The starting design was a 125-residue nanobody set against a mostly helical patch of a DUF7344 domain-containing protein from Halobacteriales. All structures and binding effects described here were predicted by computer, not measured in a laboratory.

Target sequence: MSGRTTGLAAWPSTADDADRLFAALGSASRREALAELGRRDDPAEVADLAASLAESTDRPDDADEVAVRLWHIDLPKLADLGLVTVDYGTRVAELTPDGRHAAAVTARHENGQ

Starting nanobody: QVQLVESGGGVVQTGDSLMLSCTVSGHTFNINAMGWFRQTPRKQREFVAAIIVSDGSTIYGNSVKGRFTVSRDNAKNMVYLRMNSLKPEDTAVYFCAVSRGLLDDDSFDRSKTYWGQGTQVTVSS

Co-folded model of the target and the binder:
């Protein structure tokens, strides 16, 4: 991706960026998937992501059901938005640079100020 | 056509509270989300807060969580941002924004963001 940005001020910086942010935020399961990926430094196997999500939500879900939703619904949508990449052969998902910025919106972080 | 007009900006002191309002008018069907962004003098536009129409969820940027509250009128004509414990870092032009779907099926990734003109908030030390 051209335009990879490490600066906080780079995203959302365009109308398309805001459109993609609102789309990502529009579903609780998409927000949760994005936030979980944002807590990770590495690409995540879909099964591991699903297990984490099944345990960390207020409603414990079956990890297999979460994995099915991630694989068929949430990750494809986030990939269409340009926020994740998904490796078909290994079932691994990774945030794009834009995805990293979007995940930061959903993350809870203690402000030292 | 969706039109957004912000109001309530001004100059306040550190620690003060302020409430911004946004009147949303025109064709307001298929609004999926409503929210606020801000632009500071040295940074690009930053997400502040949003409310998701379908389930009422509120989402906040890290720098404002716990201090700001986003809400909307049940008639979907207005969205508000209540800002408490204001800091000089909150100085910015605040923009109201809505995300409106272009199709009648929310499973499509086709929505547009509409923006207001912005209102200035200045927080003095």
């Amino acid at each position: 991706m051209s335009g990879r940005t490490t600066g906080l001020a780079a995203w959302p910086s365009t109308a398309d960026d805001a459109d993609r942010l609102f789309a990502a935020l529009g579903s609780a399961s998409r927000r949760e998937a994005l936030a979980e990926l944002g807590r990770r430094d590495d690409p995540a196997e879909v099964a591991d992501l699903a297990a984490s999500l099944a345990e960390s939500t207020d409603r414990p879900d079956d990890a297999d059901e979460v994995a099915v939703r991630l694989w068929h619904i949430d990750l494809p949508k986030l990939a269409d938005l340009g926020l994740v990449t998904v490796d078909y052969g290994t079932r691994v998902a990774e945030l794009t640079p834009d995805g990293r910025h979007a995940a930061a919106v959903t993350a809870r972080h203690e402000n030292g100020q | 056509q969706v039109q957004l007009v912000e109001s309530g900006g001004g100059v306040v002191q550190t620690g003060d509270s302020l409430m911004l309002s946004c009147t949303v008018s025109g064709h307001t069907f298929n609004i999926n989300a409503m929210g606020w962004f801000r632009q500071t003098p040295r940074k690009q536009r930053e997400f502040v807060a949003a409310i998701i129409v379908s389930d009422g969820s509120t989402i906040y940027g890290n720098s404002v969580k716990g201090r700001f509250t986003v809400s909307r009128d049940n008639a979907k004509n207005m969205v508000y941002l209540r800002m408490n414990s204001l800091k000089p870092e909150d100085t910015a032009v605040y923009f109201c924004a809505v995300s409106r779907g272009l199709l009648d099926d929310d499973s499509f990734d086709r929505s547009k963001t509409y923006w207001g003109q912005g209102t200035q908030v200045t927080v003095s030390s």

Numbering runs sequentially along each chain, without an antibody scheme. The nanobody's Ala33, Phe37, Ala97, Ser99 and Thr113 surrounded the target's Phe22, while its Phe47 lay against the target's Leu21, Leu25 and Val105. Polar contacts tied nanobody Ser57, Asp109 and Thr113 to target Arg31, Lys77 and Asp19, respectively. This design was the first lead, and each mutant was built on the current lead and compared with it.

The first mutant carried Ser57Ala and Ser99Ile. Ser57, in CDR2, had hydrogen-bonded to the target's Arg31, and Ser99, in CDR3, had rested on its Phe22. The predicted effect was negative, and no reliable pose emerged. Alanine cannot make that hydrogen bond and isoleucine may have crowded the ring, so either could be responsible.

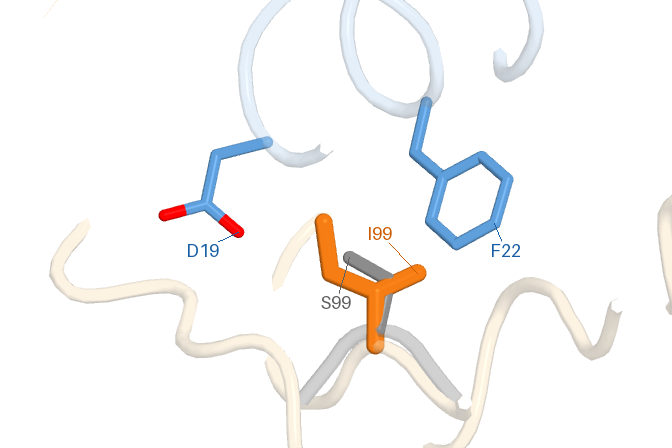
Ser99Ile near target Asp19 and Phe22, with the old side chain gray, the new one orange and target residues blue. These views use one predicted model apiece and draw its polar contacts as dashes; some don't hold up in repeat predictions, and the text doesn't count them.

Next came Ser57Glu and Ile59Tyr, at neighboring CDR2 positions that both touched the target's Arg31. This mutant ranked higher and became the current lead. Tyr59 hydrogen-bonded to Arg31 and lay against the target's Leu25, Arg31, Val105 and Thr106, whereas Glu57 only grazed the arginine. Framework Gln44 also gained a hydrogen bond to target Ser13. Tyrosine's broad ring and polar tip plausibly suit this partly greasy, partly charged patch, though neither edit was tested alone.

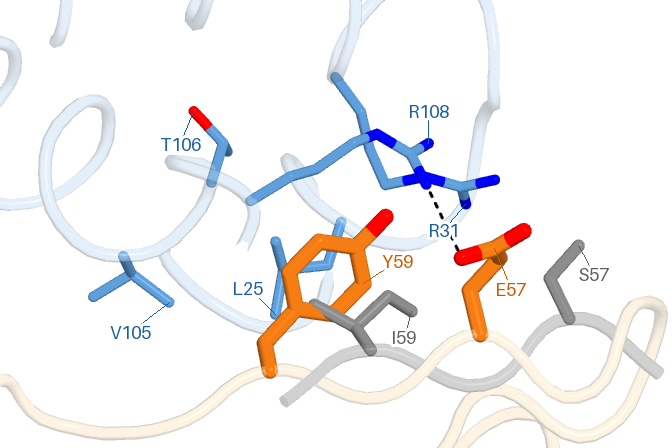
Ile59Tyr and Ser57Glu with target Leu25, Arg31, Val105 and Thr106.

Glu57Tyr and Asp109Arg replaced two acids at the margins, Glu57 brushing the target's Arg31 and CDR3's Asp109 now only skimming its Ala23, Arg30 and Lys77. The pair was predicted to be very harmful, leaving no convincing pose. Removing negative charge and adding positive charge probably sat badly with those basic target residues.

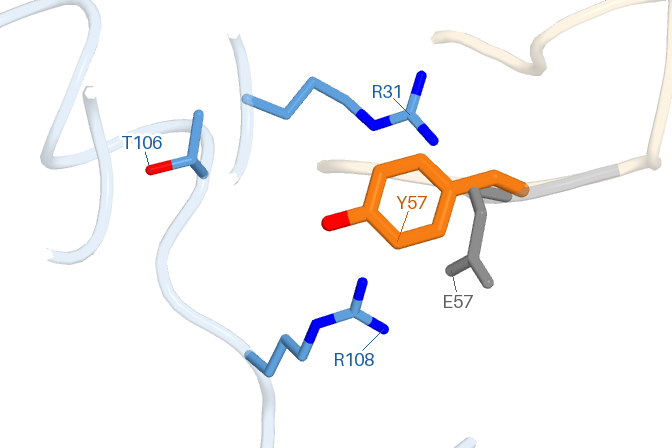
Glu57Tyr, overlaid on the lead's pose, near target Arg31, Thr106 and Arg108.

Tyr59Ile undid the new tyrosine, while Thr113Ile altered a CDR3 residue that touched the target's Ala18 and Phe22 and hydrogen-bonded to its Asp19 through both side chain and backbone. The mutant scored far below the lead and could not be placed with confidence. The starting design had held a pose with Ile59, which casts suspicion on losing the threonine hydroxyl.

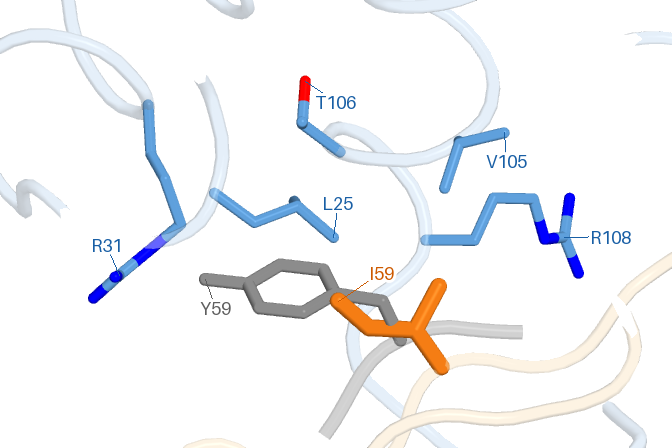
Tyr59Ile among target Leu25, Arg31, Val105 and Thr106.

Glu57Trp was paired with Ala97Arg, trading a faint contact with the target's Arg31 and a small CDR3 side chain against its Phe22 for much larger residues. The result ranked lower. Trp57 reached the target's His109 and Arg97 formed a salt bridge with its Asp19, but the nanobody shifted, and Thr113 lost both its backbone bond to Asp19 and its contact with Phe22. The new contacts apparently did not repay that disruption.

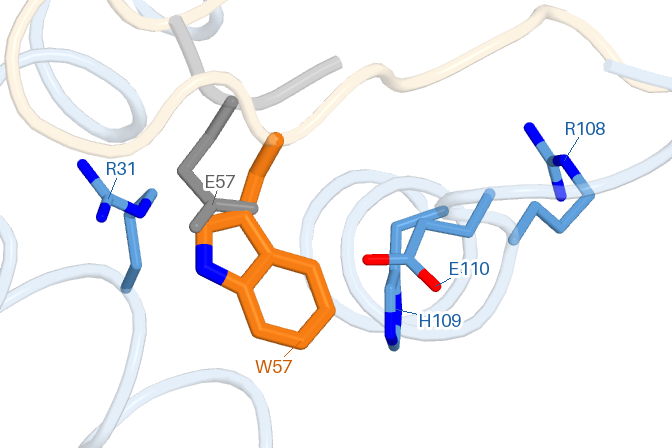
Glu57Trp near target Arg31, Arg108 and His109.

Asp55Gln and Tyr59Trp both changed CDR2 partners of the target's Arg31, which had a salt bridge from Asp55 and a hydrogen bond from Tyr59. The predicted effect was strongly negative, with no dependable pose. Glutamine has no charge and tryptophan no hydroxyl, so the arginine may have lost both partners at once.

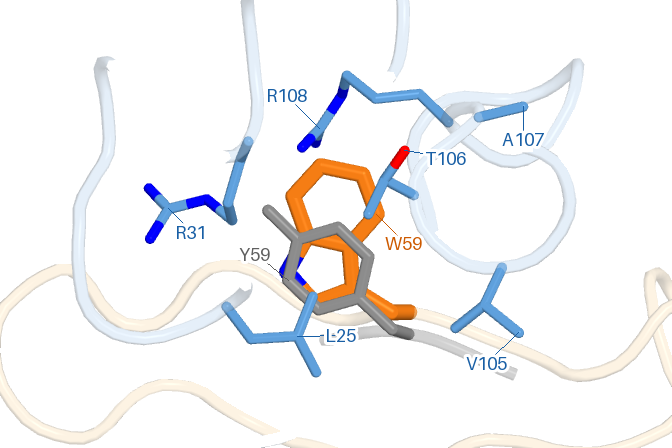
Tyr59Trp with target Leu25, Arg31, Val105 and Thr106.

Also in CDR2, Ala50Lys and Ile52Tyr enlarged residues that had, respectively, grazed the target's Phe22 and pressed on its Leu25. This mutant ranked much lower, and its placement was uncertain. A charge and a bulky ring were probably hard to fit against this hydrophobic stretch of helix.

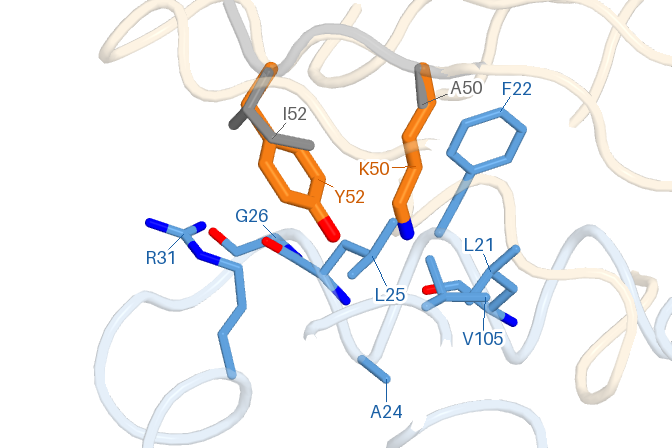
Ala50Lys and Ile52Tyr, overlaid on the lead's pose, near target Phe22, Leu25 and Gly26.

Tyr59Met and Thr113Ala revisited the nanobody's hydrogen bonds to target Arg31 and Asp19. Together they were predicted to be very harmful, and no trustworthy pose remained. Both edits remove a hydroxyl. Since alanine is small, crowding at position 113 was an unlikely cause here, and the missing polar contacts a likelier one.

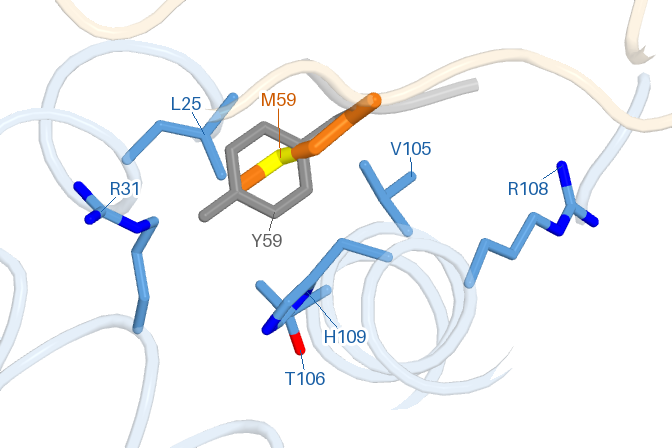
Tyr59Met near target Leu25, Arg31, Val105 and Thr106.

Ala50Leu came with Phe108Tyr in CDR3. Ala50 had lightly touched the target's Phe22, and Phe108 its Ala23 and Arg30. The mutant scored well below the lead, without a settled pose. Leucine is hydrophobic, so any trouble at position 50 may concern size, although the added tyrosine hydroxyl could also be to blame.

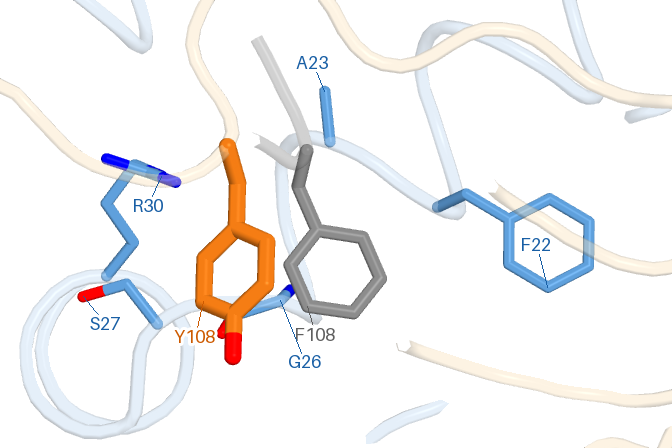
Phe108Tyr beside target Phe22, Ala23 and Arg30.

Ala50Arg and Asp109Pro again changed light contacts, one with the target's Phe22 and the other with its Ala23, Arg30 and Lys77. The predicted effect was sharply negative, and the pose could not be resolved. Arginine may have been too large for the space, while proline removed an acid and could have distorted CDR3.

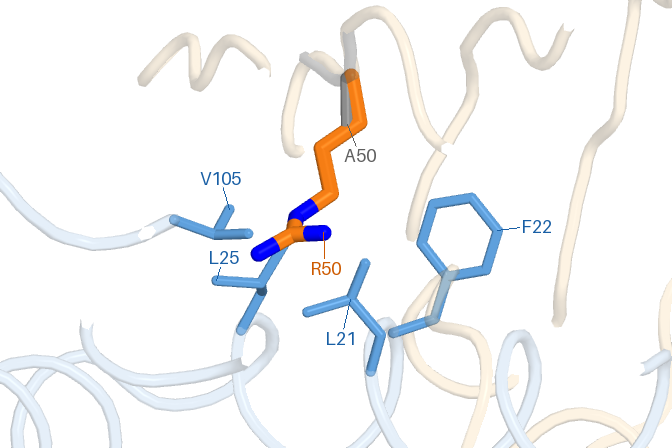
Ala50Arg, overlaid on the lead's pose, near target Leu21, Phe22 and Leu25.

Asp55Tyr and Ser99Asn replaced the acid paired with the target's Arg31 and the serine on its Phe22. The mutant ranked far lower. Asn99 still touched Phe22, and the nanobody's Phe108 joined it there, but Tyr55 only brushed the target's Gly26 and Arg31. The lost salt bridge was the most visible cost, consistent with the earlier glutamine mutant.

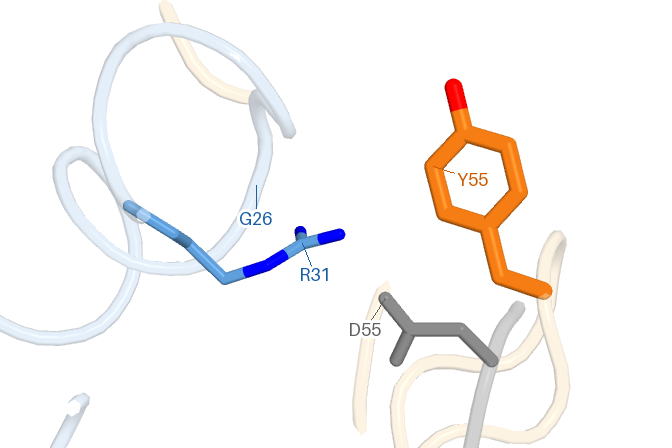
Asp55Tyr next to target Gly26 and Arg31.

Asn32Phe in CDR1 and Ser111Pro in CDR3 changed residues with little to do: Asn32 had no lasting target contact, and Ser111 just skimmed the target's Asp19. The pair was predicted to be helpful, and this mutant became the current lead. Phe32 covered the target's Phe22, Ala23 and Gly26, and Pro111 settled on Ala23. Alanine and glycine leave a helix face open, which probably gave both rings room for close nonpolar contact.

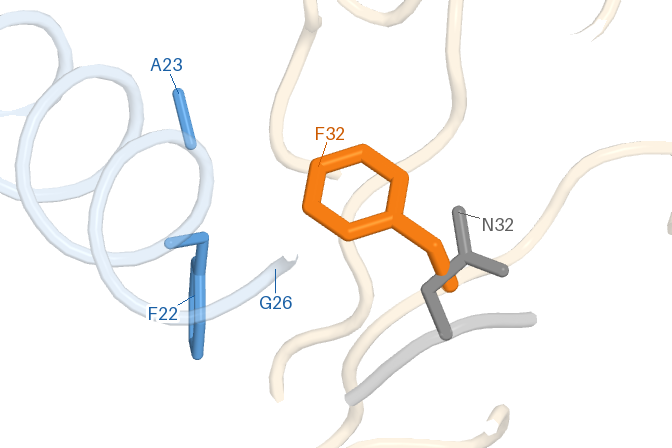
Asn32Phe with target Phe22, Ala23 and Gly26.

Phe108Trp and Thr113Lys followed. In the new lead, Phe108 grazed the target's Ala23 and Lys77, while Thr113 still held its Asp19 and touched its Phe22. The mutant scored far below the lead and had no reliable pose. Lysine might in principle pair with aspartate, but it probably could not reproduce threonine's short-range geometry; tryptophan's bulk may have contributed too.

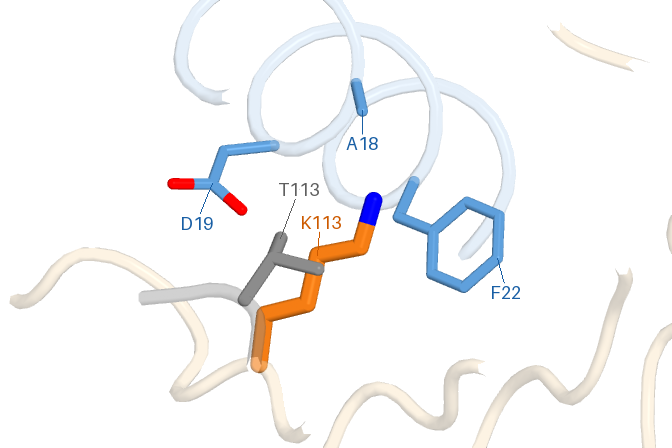
Thr113Lys near target Ala18, Asp19 and Phe22.

Phe32Gly, Ala33Leu and Ser99Ile changed three residues bordering the target's Phe22. Their predicted effect was strongly negative. Gly32 made no steady contact, and although Leu33 and Ile99 still met Phe22, with Leu33 also reaching target Leu25, the pose moved and Gln44 lost its bond to target Ser13. Removing the ring while enlarging the small residues likely spoiled the fit.

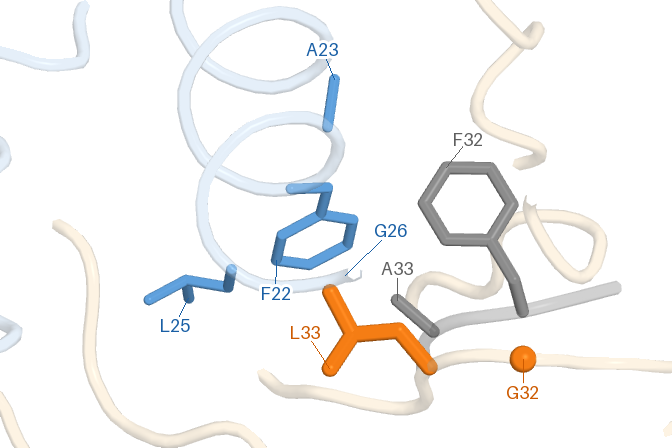
Phe32Gly and Ala33Leu with target Phe22, Ala23, Leu25 and Gly26.

Pro111Glu and Thr113Val replaced the proline on the target's Ala23 and the threonine bonded to its Asp19. This mutant ranked much lower. The pose shifted, Glu111 found no steady partner, and Val113 kept the Phe22 contact but none of the bonds to Asp19. Valine closely matches threonine's shape, again implicating the hydroxyl, though the proline's contact was lost as well.

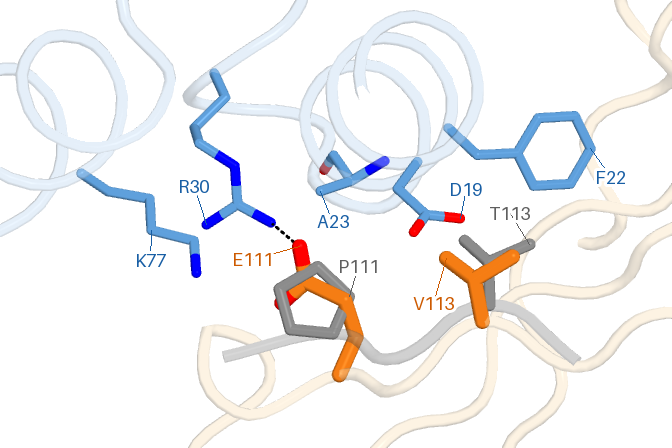
Pro111Glu and Thr113Val, with the old binder overlaid on the new pose, near target Asp19, Phe22 and Ala23.

Tyr59Lys and Ser99Ala exchanged the ring spanning the target's Leu25, Arg31, Val105 and Thr106, and the serine against its Phe22. The combination was predicted to be very harmful. Ala99 kept its contact, but Lys59 packed only on Thr106 and put a positive charge close to Arg31. Repulsion and lost packing were the likely causes.

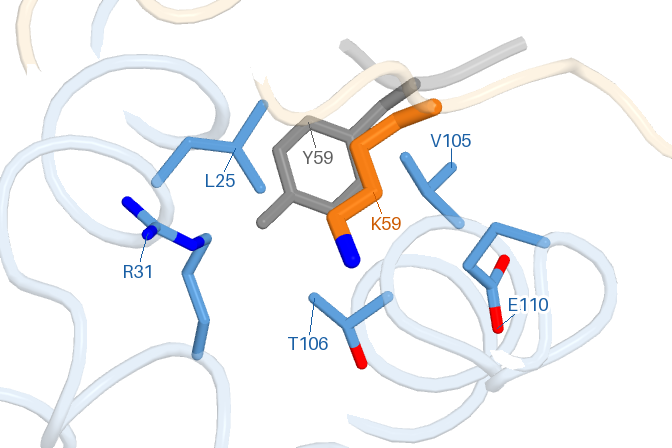
Tyr59Lys among target Leu25, Arg31, Val105 and Thr106.

Phe29Ser, Ser54Asp and Asp109Glu made one edit in each CDR. Phe29 had no steady target contact, Ser54 brushed the target's Gly26, and Asp109 formed a salt bridge with its Lys77 in this lead. The mutant scored above the lead and replaced it. None of the new side chains touched the target consistently, so their contacts do not explain the gain. Elsewhere, the nanobody's Ile52 and Leu103 met target Gly26, its Asp104 gained a backbone hydrogen bond to Lys77, and Glu57 left Arg31. The loops may have settled differently.

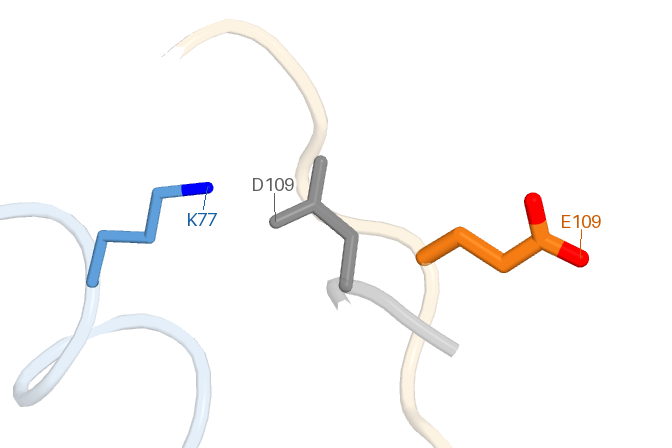
Asp109Glu near target Lys77.

That mutant was the best design overall, carrying Phe29Ser, Asn32Phe, Ser54Asp, Ser57Glu, Ile59Tyr, Asp109Glu and Ser111Pro. It ranked far higher than the start, with moderate confidence in its predicted interface.

Final nanobody: QVQLVESGGGVVQTGDSLMLSCTVSGHTSNIFAMGWFRQTPRKQREFVAAIIVDDGETYYGNSVKGRFTVSRDNAKNMVYLRMNSLKPEDTAVYFCAVSRGLLDDDSFERPKTYWGQGTQVTVSS

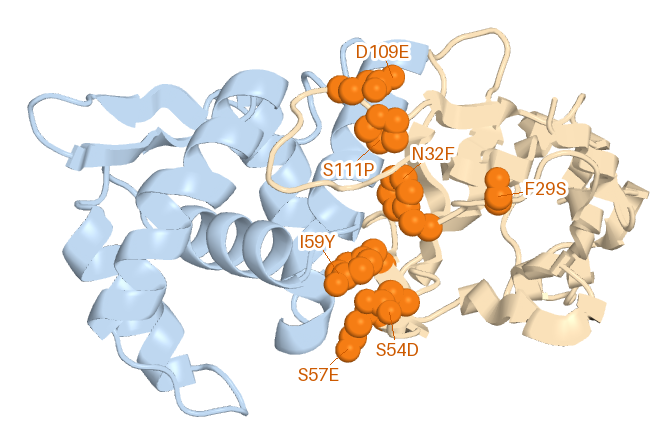
The whole final complex, with the target pale blue, the nanobody pale orange and side chains differing from the start as orange spheres.

For this target, the predictions favor a close fit around its Phe22: small nanobody residues at 33, 50, 97 and 99, framework Phe37 and Phe47 on the adjoining hydrophobic surface, and Phe32 and Pro111 over the target's Ala23. They favor Asp55 and Tyr59 as partners for the target's Arg31, Thr113 for its Asp19, and CDR3 backbone hydrogen bonds to its Lys77. An acid at nanobody position 109 was common to every lead, even without a salt bridge.

They disfavor enlarging the small residues around Phe22, putting positive charge at nanobody positions 59 or 109, and giving up the charge of Asp55 or the hydroxyls of Tyr59 and Thr113. Because every mutant combined edits, these preferences are inferences from recurring patterns rather than isolated effects.